Lecture Notes: Reworking a Minibinder Against a HAD Family Hydrolase

The target is a HAD family hydrolase from Phenylobacterium, and the chain shown may be one domain of it. Many members of this enzyme family remove phosphate groups from their substrates. The structures and the binding outcomes below were all computed; none was measured in a laboratory.

Target sequence: MVAPSLASLGLSHERPLVLVDVDEVLGLFMQGFGDFLAGRGLEMRIDRFALFQNIYRPGATEHLDIAEGKKLFDAFFAGHCHEIEPAPGGIEALNRLAGSAEILILSNAPAEAERLRTQWLRKHGLSHPLILNSGPKGPIAAGLIAQTPQKTAFVDDLLPNLDSVQDHSPPTATFQHVADLRLRPLAPRSDRHPRIDDWAELADAIEAAIRD

Starting binder sequence: SSDDEADKELDRRADKFVEKLVEEHPELFAKFLKRLKKKAAASGGSSLSDEEYEEKLKEKLREAYKIFWQSGLFDNFDVESLAEDAQDFVDSN

A model of the two together, with the target as the first chain:
């Protein structure tokens, strides 16, 4: 994918740019996926910061095959990903940040989920543009960031994506946020990316990072 | 294009993952290799050299790593834990 122009997205290069993930950042993905699994007679056991390794049949001692979990993941995004609950404080924080920054939603949801992911954003009052990416986020983020002389920030729950964006765009301020309370103690940390799990506190840190 | 750059970065990270596994956890890699050879023998395929089995395992682990990236499966930076999850994927396919 070639990075679209900021103008084509309705974004200005006169204000700071903030790139924000959805799953486990703005939306409670593990909760929503767990509910989807429960409806199919499966269990989500959150004993590690993982996804497919946490899916069990009732009474089983081993998780489902990863390939079987992948099929469930794909089914969730095809029909149910718009049903997740918003993370506490996230919508409010983005509304606050939009007063002084351009907001762009950068998600690795499957391309087939674009309509439902857009529906979810609009349902929660977010009109910001959405980009669906596959693989590391650094290259697409760098293509967007290169179009503005303004300061930039990026928020994600996954250290590999935070590393990717930081490696490709060293001046960009990167923050880790983990929305699900059960995942927070399990999520790895990195000295490269401040971990801020309260959205109000994170919004303060983002504003400080993009202030000139 | 950003897709081409992402694919190259993903290839590089998958290569580094396998390299770290071989260097830092050679006994675990040998265990996985033994499983692959045993599975192949049970299926009646046994014409590959040890070096060919090793390259086959590395390629399967790289493939599994890339699928984990696309699925958002990265749960830690511990090579051993990630390698066991990747091996579970290899065993399933």

The starting binder was a 93-residue minibinder whose first, third and fourth helices, with the loop after the third, faced the target. In helix 1, Ser2 and Asp3 met the target's Met1, Glu5 lay on Pro139, Glu9 hydrogen-bonded to Ser164 and His168, Leu10 sat on Pro136, and Arg13 formed a salt bridge with Asp167. At the end of helix 3, Trp69 covered Gly135, Pro136, Pro160 and Asn161. The loop placed Leu73 on Phe52, Phe74 on Pro160 and Asp75 on Ala50. In helix 4, Asp85 paired with Arg48 and Phe89 rested on Ile66. Each candidate below was compared with the best design so far, called the reference, and replaced it only if it was predicted to bind better.

1. The first candidate carried Trp69Phe, near the end of helix 3. If you made this substitution in the binder, predicted binding to the target went up, and the candidate became the reference. Trp69 had lain across the target's Gly135, Pro136, Pro160 and Asn161. Phe69 kept all of these except Asn161, while the binder's Arg13 gained a hydrogen bond to the backbone of Pro160. A plausible reading is that a smaller aromatic ring still suited this proline-lined surface.

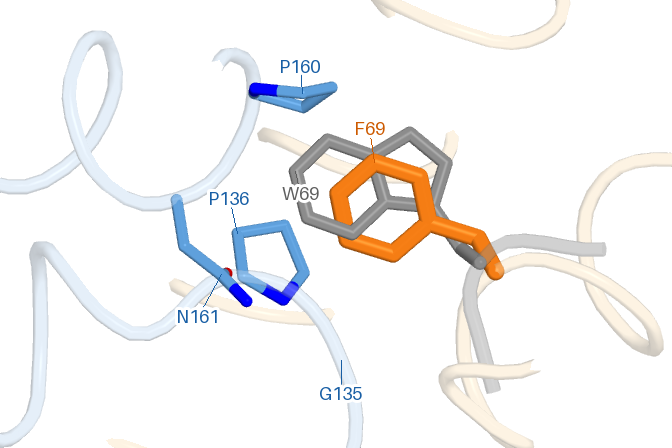
Close-up of Trp69Phe with the target's Gly135, Pro136, Pro160 and Asn161; the old side chain is gray, the new one orange and the target's residues blue. Only one of the repeated predictions is pictured each time, with dashes for its possible hydrogen bonds; the text follows the consensus of the predictions, so the two can differ.

2. Leu10Tyr changed a residue in the middle of helix 1. Note on this substitution: predicted binding went down, and by a large margin, so the reference stood. Leu10 had rested on the target's Pro136. Tyr10 could not be placed with confidence, so its contacts cannot be read. The larger, more polar side chain may simply have fitted poorly where leucine had been.

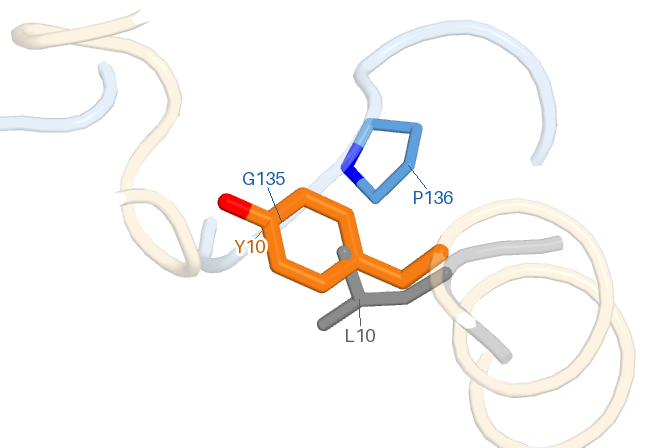
Close-up of Leu10Tyr with the target's Gly135 and Pro136.

3. Leu10Ile + Asp88Tyr joined a helix 1 substitution to one in helix 4. When the pair was introduced into the reference, predicted binding to the target was weakened, and the reference was kept. Ile10 still met Pro136, as Leu10 had. Asp88 had made only slight contact with Ile66, whereas Tyr88 lay against His63, Asp65 and Ile66 and hydrogen-bonded to Asp65. Elsewhere, the binder's Asn76 took over a contact with Pro188 that Phe77 gave up. The added contacts do not explain the loss, and the pair does not show which substitution was responsible.

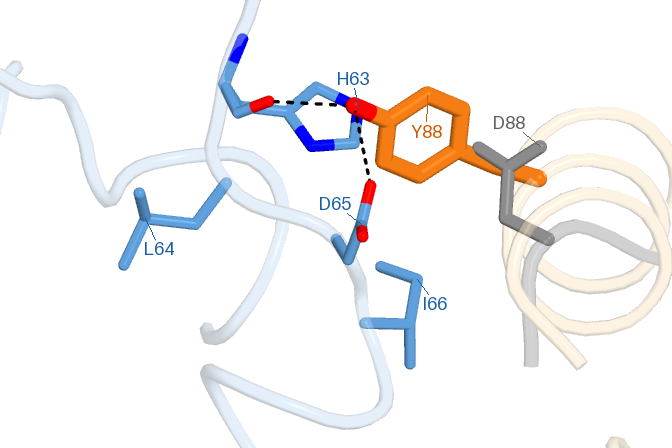
Close-up of Asp88Tyr with the target's His63, Leu64, Asp65 and Ile66.

4. Ser2Tyr + Arg13Trp altered two positions in helix 1. The pair left the binder's computed hold on the target tighter than the reference's, and it was carried forward. Ser2 had touched Pro139 and Ile140 and bonded to Met1. Tyr2 kept the backbone-to-backbone hydrogen bond with Met1 and spread over Met1, Val2, Ala3, Pro139 and Ile140. Arg13 had held the backbone of Pro160; Trp13 instead covered Pro136, Pro160 and Ser164. Some contacts were lost, including one between the binder's Leu73 and Phe52. Two added aromatic side chains probably suited the prolines and nonpolar residues here, though their separate shares are unknown.

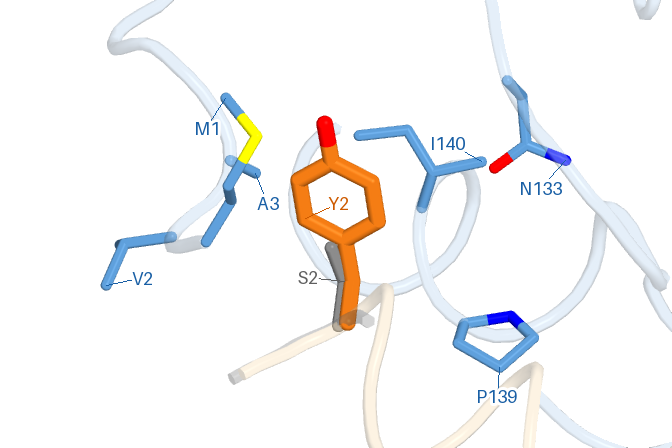
Close-up of Ser2Tyr with the target's Met1, Val2, Ala3, Asn133, Pro139 and Ile140.

5. Leu73Met fell in the loop after helix 3. If you made this substitution, predicted binding went up, and the candidate became the reference. Leu73 had sat against the target's Phe29, Phe49 and Ala50, with a backbone-to-backbone hydrogen bond to Leu51. That bond was no longer seen, but Met73 reached Glu24, Phe29, Met30, Phe49, Ala50, Leu51 and Leu183. The longer, flexible methionine chain likely filled this largely nonpolar pocket more fully.

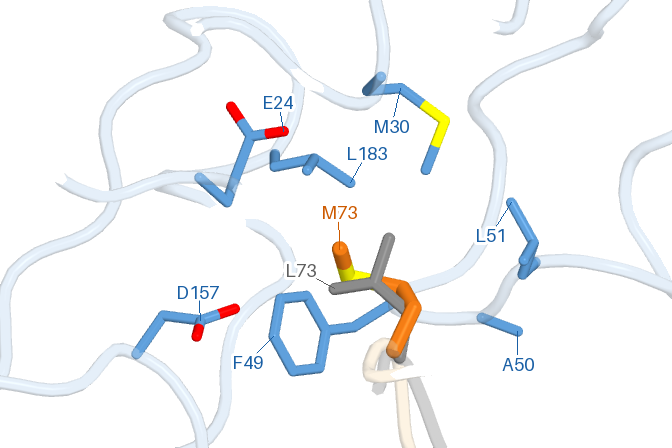
Close-up of Leu73Met with the target's Glu24, Met30, Phe49, Ala50, Leu51, Asp157 and Leu183.

6. Glu5Leu + Ser92Asn paired a change in helix 1 with one near the end of helix 4. Note on this pair: predicted binding went down sharply, and the reference stayed. Leu5 remained on Pro139, just as Glu5 had, while Asn92 nearly lost the contact Ser92 had made with Asp65. Phe69 also let go of Leu158 and Asn161, and Ser71 of Leu51. These losses around helix 3 may have contributed, but the two substitutions cannot be separated.

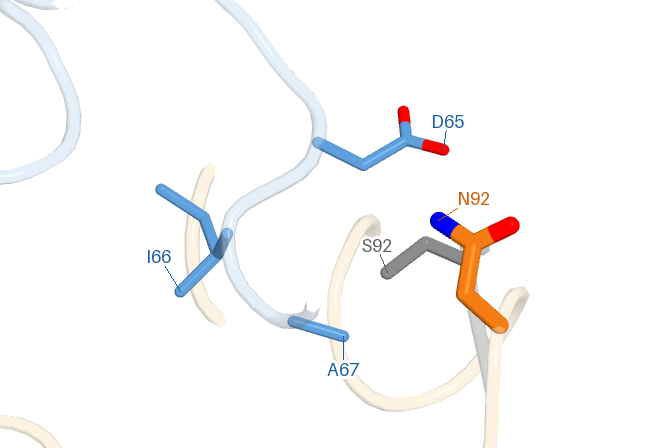
Close-up of Ser92Asn with the target's Asp65, Ile66 and Ala67.

7. Phe68Arg + Phe89Ile replaced aromatic residues in helices 3 and 4. When the pair was introduced into the reference, predicted binding was greatly weakened, so it was not kept. Phe68 had covered the target's Phe52 and Ile66; Arg68 turned to Gln53 instead, with a hydrogen bond. Phe89 had rested on Ile66, but Ile89 held no steady contact. Exchanging nonpolar aromatic surface for a charge and a smaller side chain probably hurt, though the blame cannot be divided between them.

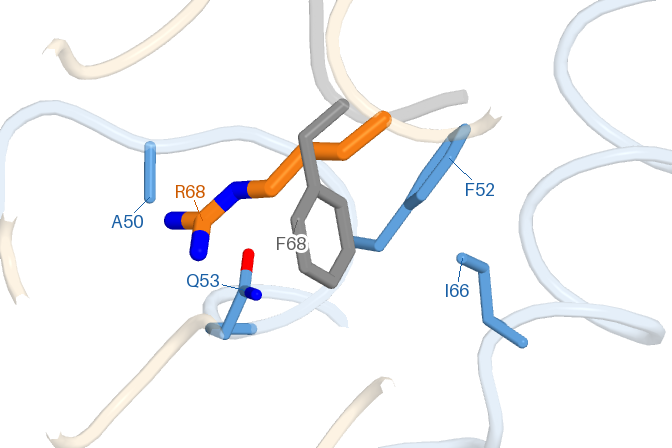
Close-up of Phe68Arg with the target's Ala50, Phe52, Gln53 and Ile66.

8. Gly72Tyr placed a large side chain in the loop, next to Met73. It left the binder's predicted hold looser than the reference's, and the reference was retained. Gly72 had only brushed Asp157. Tyr72 gained packing against the target's Phe73, yet the binder's Phe69 lost Leu158 and Asn161, and Ser71 lost Leu51. The bulk of tyrosine may have disturbed neighbours that were already well placed.

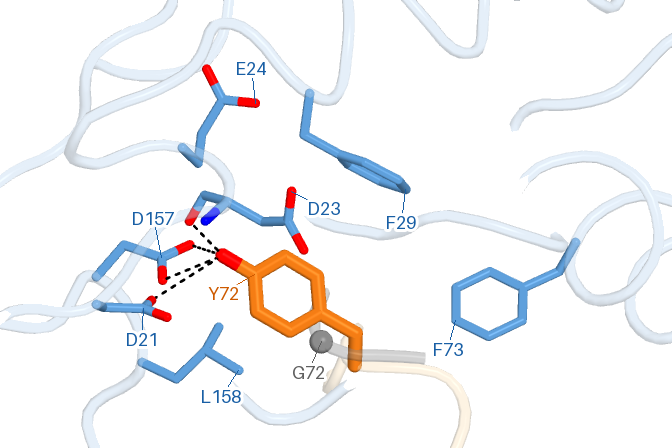
Close-up of Gly72Tyr with the target's Asp21, Asp23, Glu24, Phe29, Phe73, Asp157 and Leu158.

9. Asp75Asn + Asn76Glu changed two adjacent loop residues. If you made both substitutions, predicted binding went up, and the pair entered the reference. Asp75 had shared a backbone-to-backbone hydrogen bond with Phe49; Asn75 rested on Pro188 instead. Asn76 had barely met Pro160 and Pro188, whereas Glu76 lay against Pro160. Glu76 also came near Asp163, which carries the same charge and would not be expected to help. Removing the charge at position 75 may have eased its contact with a proline, but the pair does not isolate that effect.

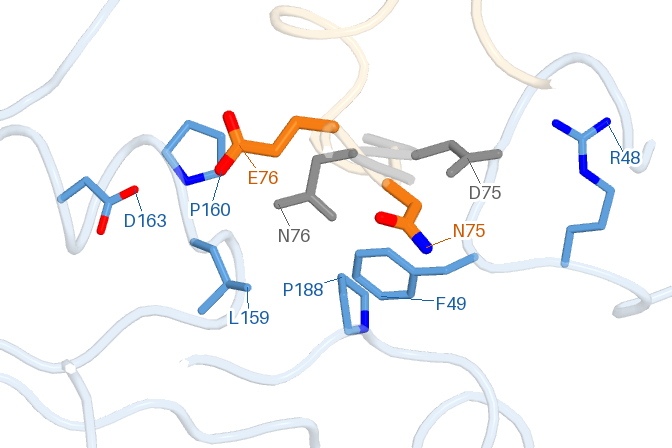
Close-up of Asn76Glu and Asp75Asn with the target's Arg48, Phe49, Leu159, Pro160, Asp163 and Pro188.

10. Lys16Arg + Phe77Asp combined a helix 1 position with one in the loop. Note on this pair: predicted binding stayed put, and the reference was unchanged. Residue 16 touched nothing steadily before or after. Phe77 had packed against Leu159 and Pro188, and Asp77 lost both. One would expect that loss to cost something, and the contacts do not show why it did not; perhaps Phe77 contributed little.

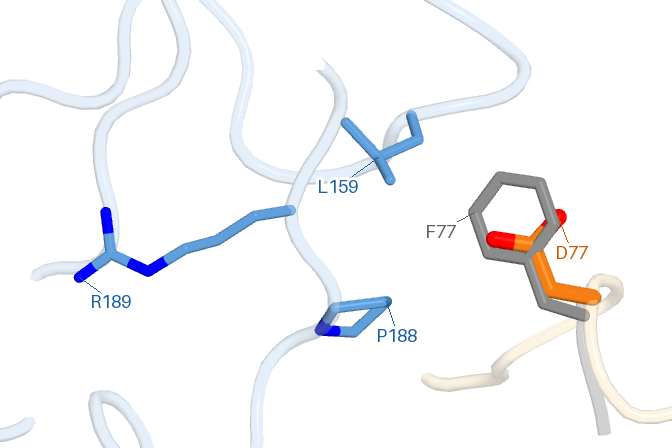
Close-up of Phe77Asp with the target's Leu159, Pro188 and Arg189.

11. Phe74Ile was a single loop substitution. When it was introduced into the reference, predicted binding was weakened by a large margin, and the reference was kept. Phe74 had sat on Leu158 and Pro160, but Ile74 only grazed them. The binder's Phe69 also lost both of those residues, and Ile67 lost Phe52. The flat aromatic ring apparently mattered here, since isoleucine is nonpolar too but did not replace it.

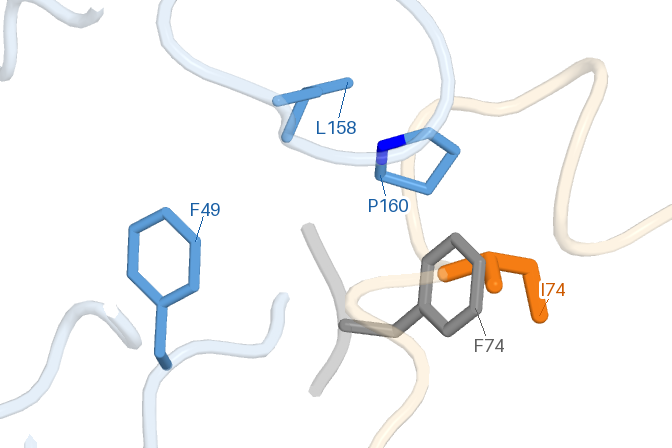
Close-up of Phe74Ile with the target's Phe49, Leu158 and Pro160.

12. Asp3Lys reversed a charge near the start of helix 1. It left the computed hold on the target much as it was, and the reference remained in place. Asp3 had hydrogen-bonded to the backbone of Met1 and packed against that residue. Lys3 kept the packing without the hydrogen bond, which suggests that the bond added little.

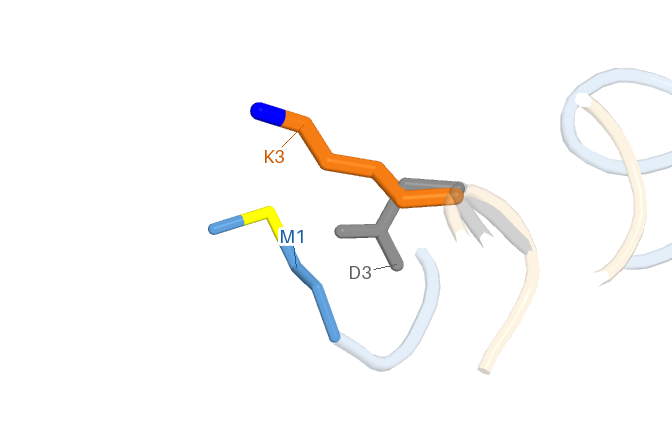
Close-up of Asp3Lys with the target's Met1.

13. Asp7Glu + Gln87Met modified helices 1 and 4. If you made both substitutions, predicted binding stayed put, and the reference was unchanged. Neither position had a steady contact with the target before or after, which probably explains the small effect.

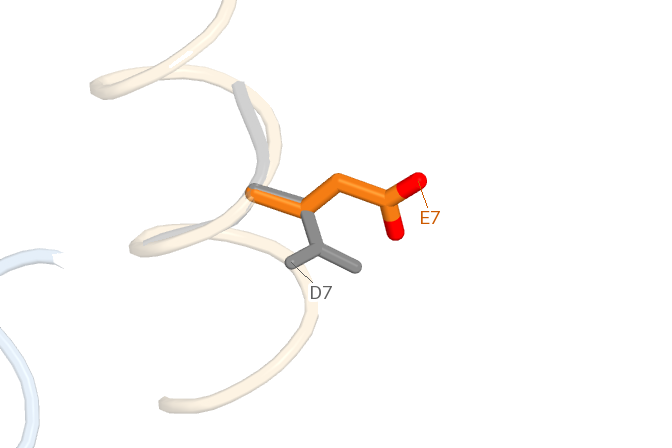
Close-up of Asp7Glu, with no target residue close enough to be drawn.

14. Glu5Gly + Phe74Ile combined a new helix 1 substitution with one already tried alone. Note on this pair: predicted binding went down, again by a large margin, and the reference stood. Gly5 scarcely met Pro139, where Glu5 had packed, and Ile74 scarcely met Pro160. The whole pose shifted, and the binder's Tyr2 lost Met1 and Ala3. Phe74Ile had already been costly by itself, so it could account for much of the fall; what Glu5Gly added is unclear.

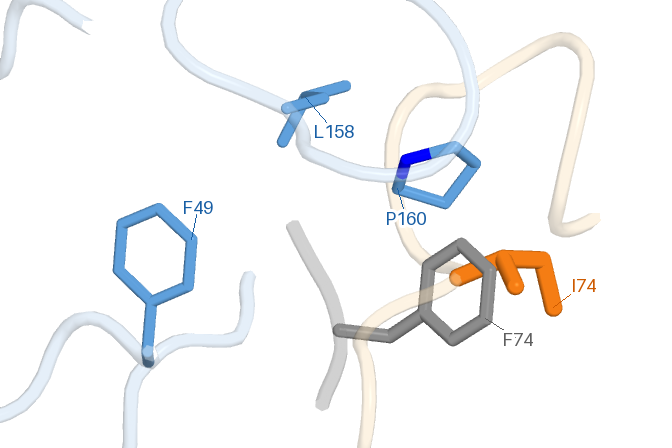
Close-up of Phe74Ile, from the candidate that also carried Glu5Gly, with the target's Phe49, Leu158 and Pro160.

15. Asp3Lys + Phe74Ile joined two substitutions that had each been tested singly. When they were introduced into the reference, predicted binding was greatly weakened, and the pair was dropped. Lys3 kept only a faint contact with Met1, and Ile74 again lost most of its hold on Leu158 and Pro160. New contacts, such as the binder's Asn75 with Phe49, did not make up for this. Because Asp3Lys alone had changed little, the loss of the aromatic ring at position 74 is the likelier cause.

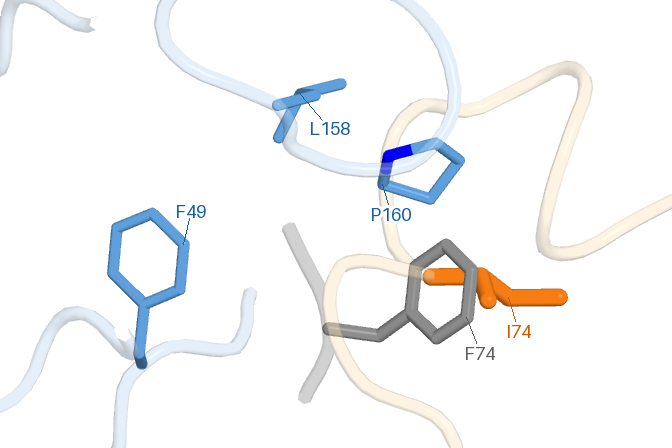
Close-up of Phe74Ile, from the candidate that also carried Asp3Lys, with the target's Phe49, Leu158 and Pro160.

16. Ala6Gly + Ser92Thr made small changes in helices 1 and 4. The pair left the binder's expected hold looser than the reference's, which was therefore kept. Gly6, like Ala6, made only slight contacts around Ser134, Pro136 and Pro139, and Thr92 stayed on Asp65 as Ser92 had. The binder's Asp7 gained a hydrogen bond to Ser134, but Tyr2 lost its packing on Met1, and Asp3 its hydrogen bond there. Glycine tends to loosen a helix, which may have unsettled this end, but the pair leaves the cause open.

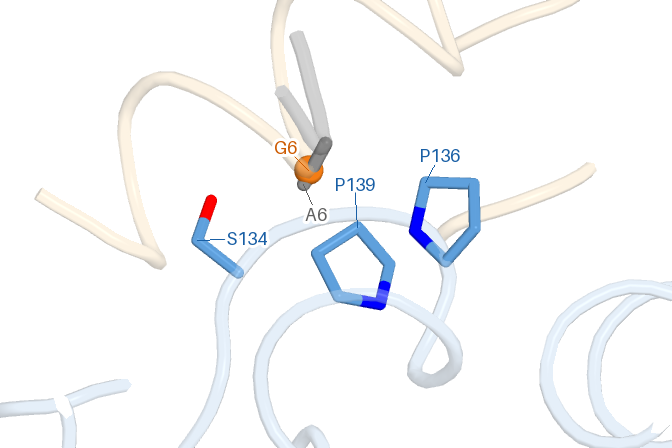
Close-up of Ala6Gly with the target's Ser134, Pro136 and Pro139.

17. Asn75Leu returned to the loop. If you made this substitution, predicted binding went down, and the drop was large, so the reference was retained. Asn75 had rested on Pro188, while Leu75 moved onto Pro160. The binder's Phe69 lost Leu158 and Asn161, and Ile67 lost Phe52, although Phe74 gained Ala50 and Asp85 gained a hydrogen bond to His63. A nonpolar side chain seems to have favoured a different contact at the expense of its neighbours.

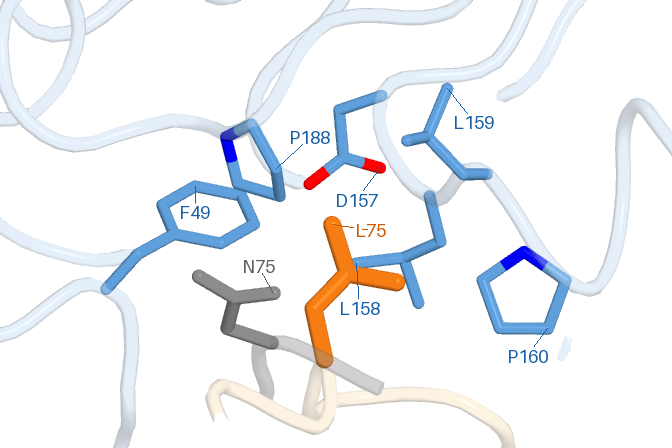
Close-up of Asn75Leu with the target's Phe49, Asp157, Leu158, Leu159, Pro160 and Pro188.

18. Gly45Lys lay in a loop of the binder away from the target. Note on this substitution: predicted binding stayed put, and the reference was not replaced. Neither Gly45 nor Lys45 had a steady contact with the target. Met73 did lose its contact with Glu24, with no visible consequence. The position's distance from the interface probably explains the result.

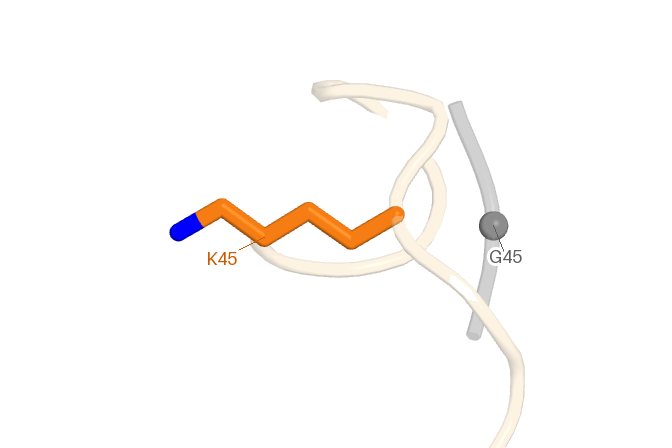
Close-up of Gly45Lys, the old binder laid onto the new pose, with no target residue close enough to be drawn.

The overall best was therefore the candidate from paragraph 9, carrying Trp69Phe, Ser2Tyr, Arg13Trp, Leu73Met, Asp75Asn and Asn76Glu. It was predicted to bind far better than the starting design.

Final binder sequence: SYDDEADKELDRWADKFVEKLVEEHPELFAKFLKRLKKKAAASGGSSLSDEEYEEKLKEKLREAYKIFFQSGMFNEFDVESLAEDAQDFVDSN

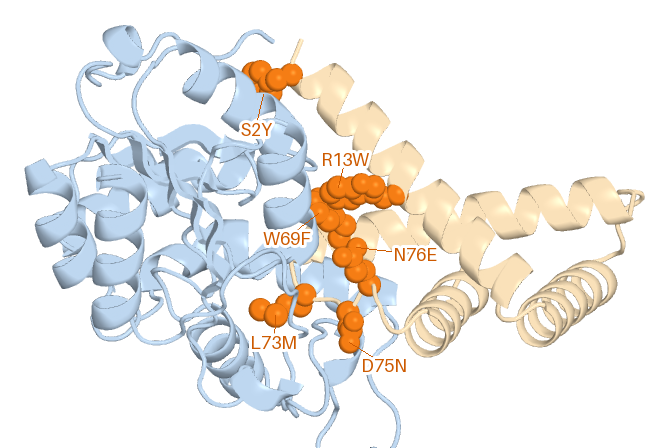
The whole final complex, with the target pale blue, the binder pale orange and the side chains that differ from the start shown as orange spheres.

What does this target want from a binder? The predictions favor nonpolar and aromatic side chains over its proline-rich surface. The clearest case is position 74, where phenylalanine met Leu158 and Pro160, and isoleucine was costly alone and in both pairs. At position 69, phenylalanine was preferred to tryptophan beside Pro136 and Pro160. At position 73, methionine was preferred to leucine in the pocket formed by Phe29, Met30, Phe49, Ala50 and Leu51. Position 10 favored leucine over tyrosine against Pro136; isoleucine remains uncertain because it was tried only alongside another substitution.

Tyr2 and Trp13 are favored as a pair, as are Asn75 and Glu76, though only leucine at position 75 was shown separately to be harmful. Keeping Phe68 and Phe89 against Phe52 and Ile66 also looks prudent, since replacing both together was costly. Glu9, bonded to Ser164 and His168, and Asp85, paired with Arg48, suggest a role for polar contacts at the edges, but neither was ever varied. The predictions advise against bulk at position 72 and give no clear verdict on positions 5, 6, 88 and 92, which were changed only in pairs. Positions 3 and 45 tolerated the substitutions tried, as did 7 with 87 and 16 with 77, so they appear to be freer choices.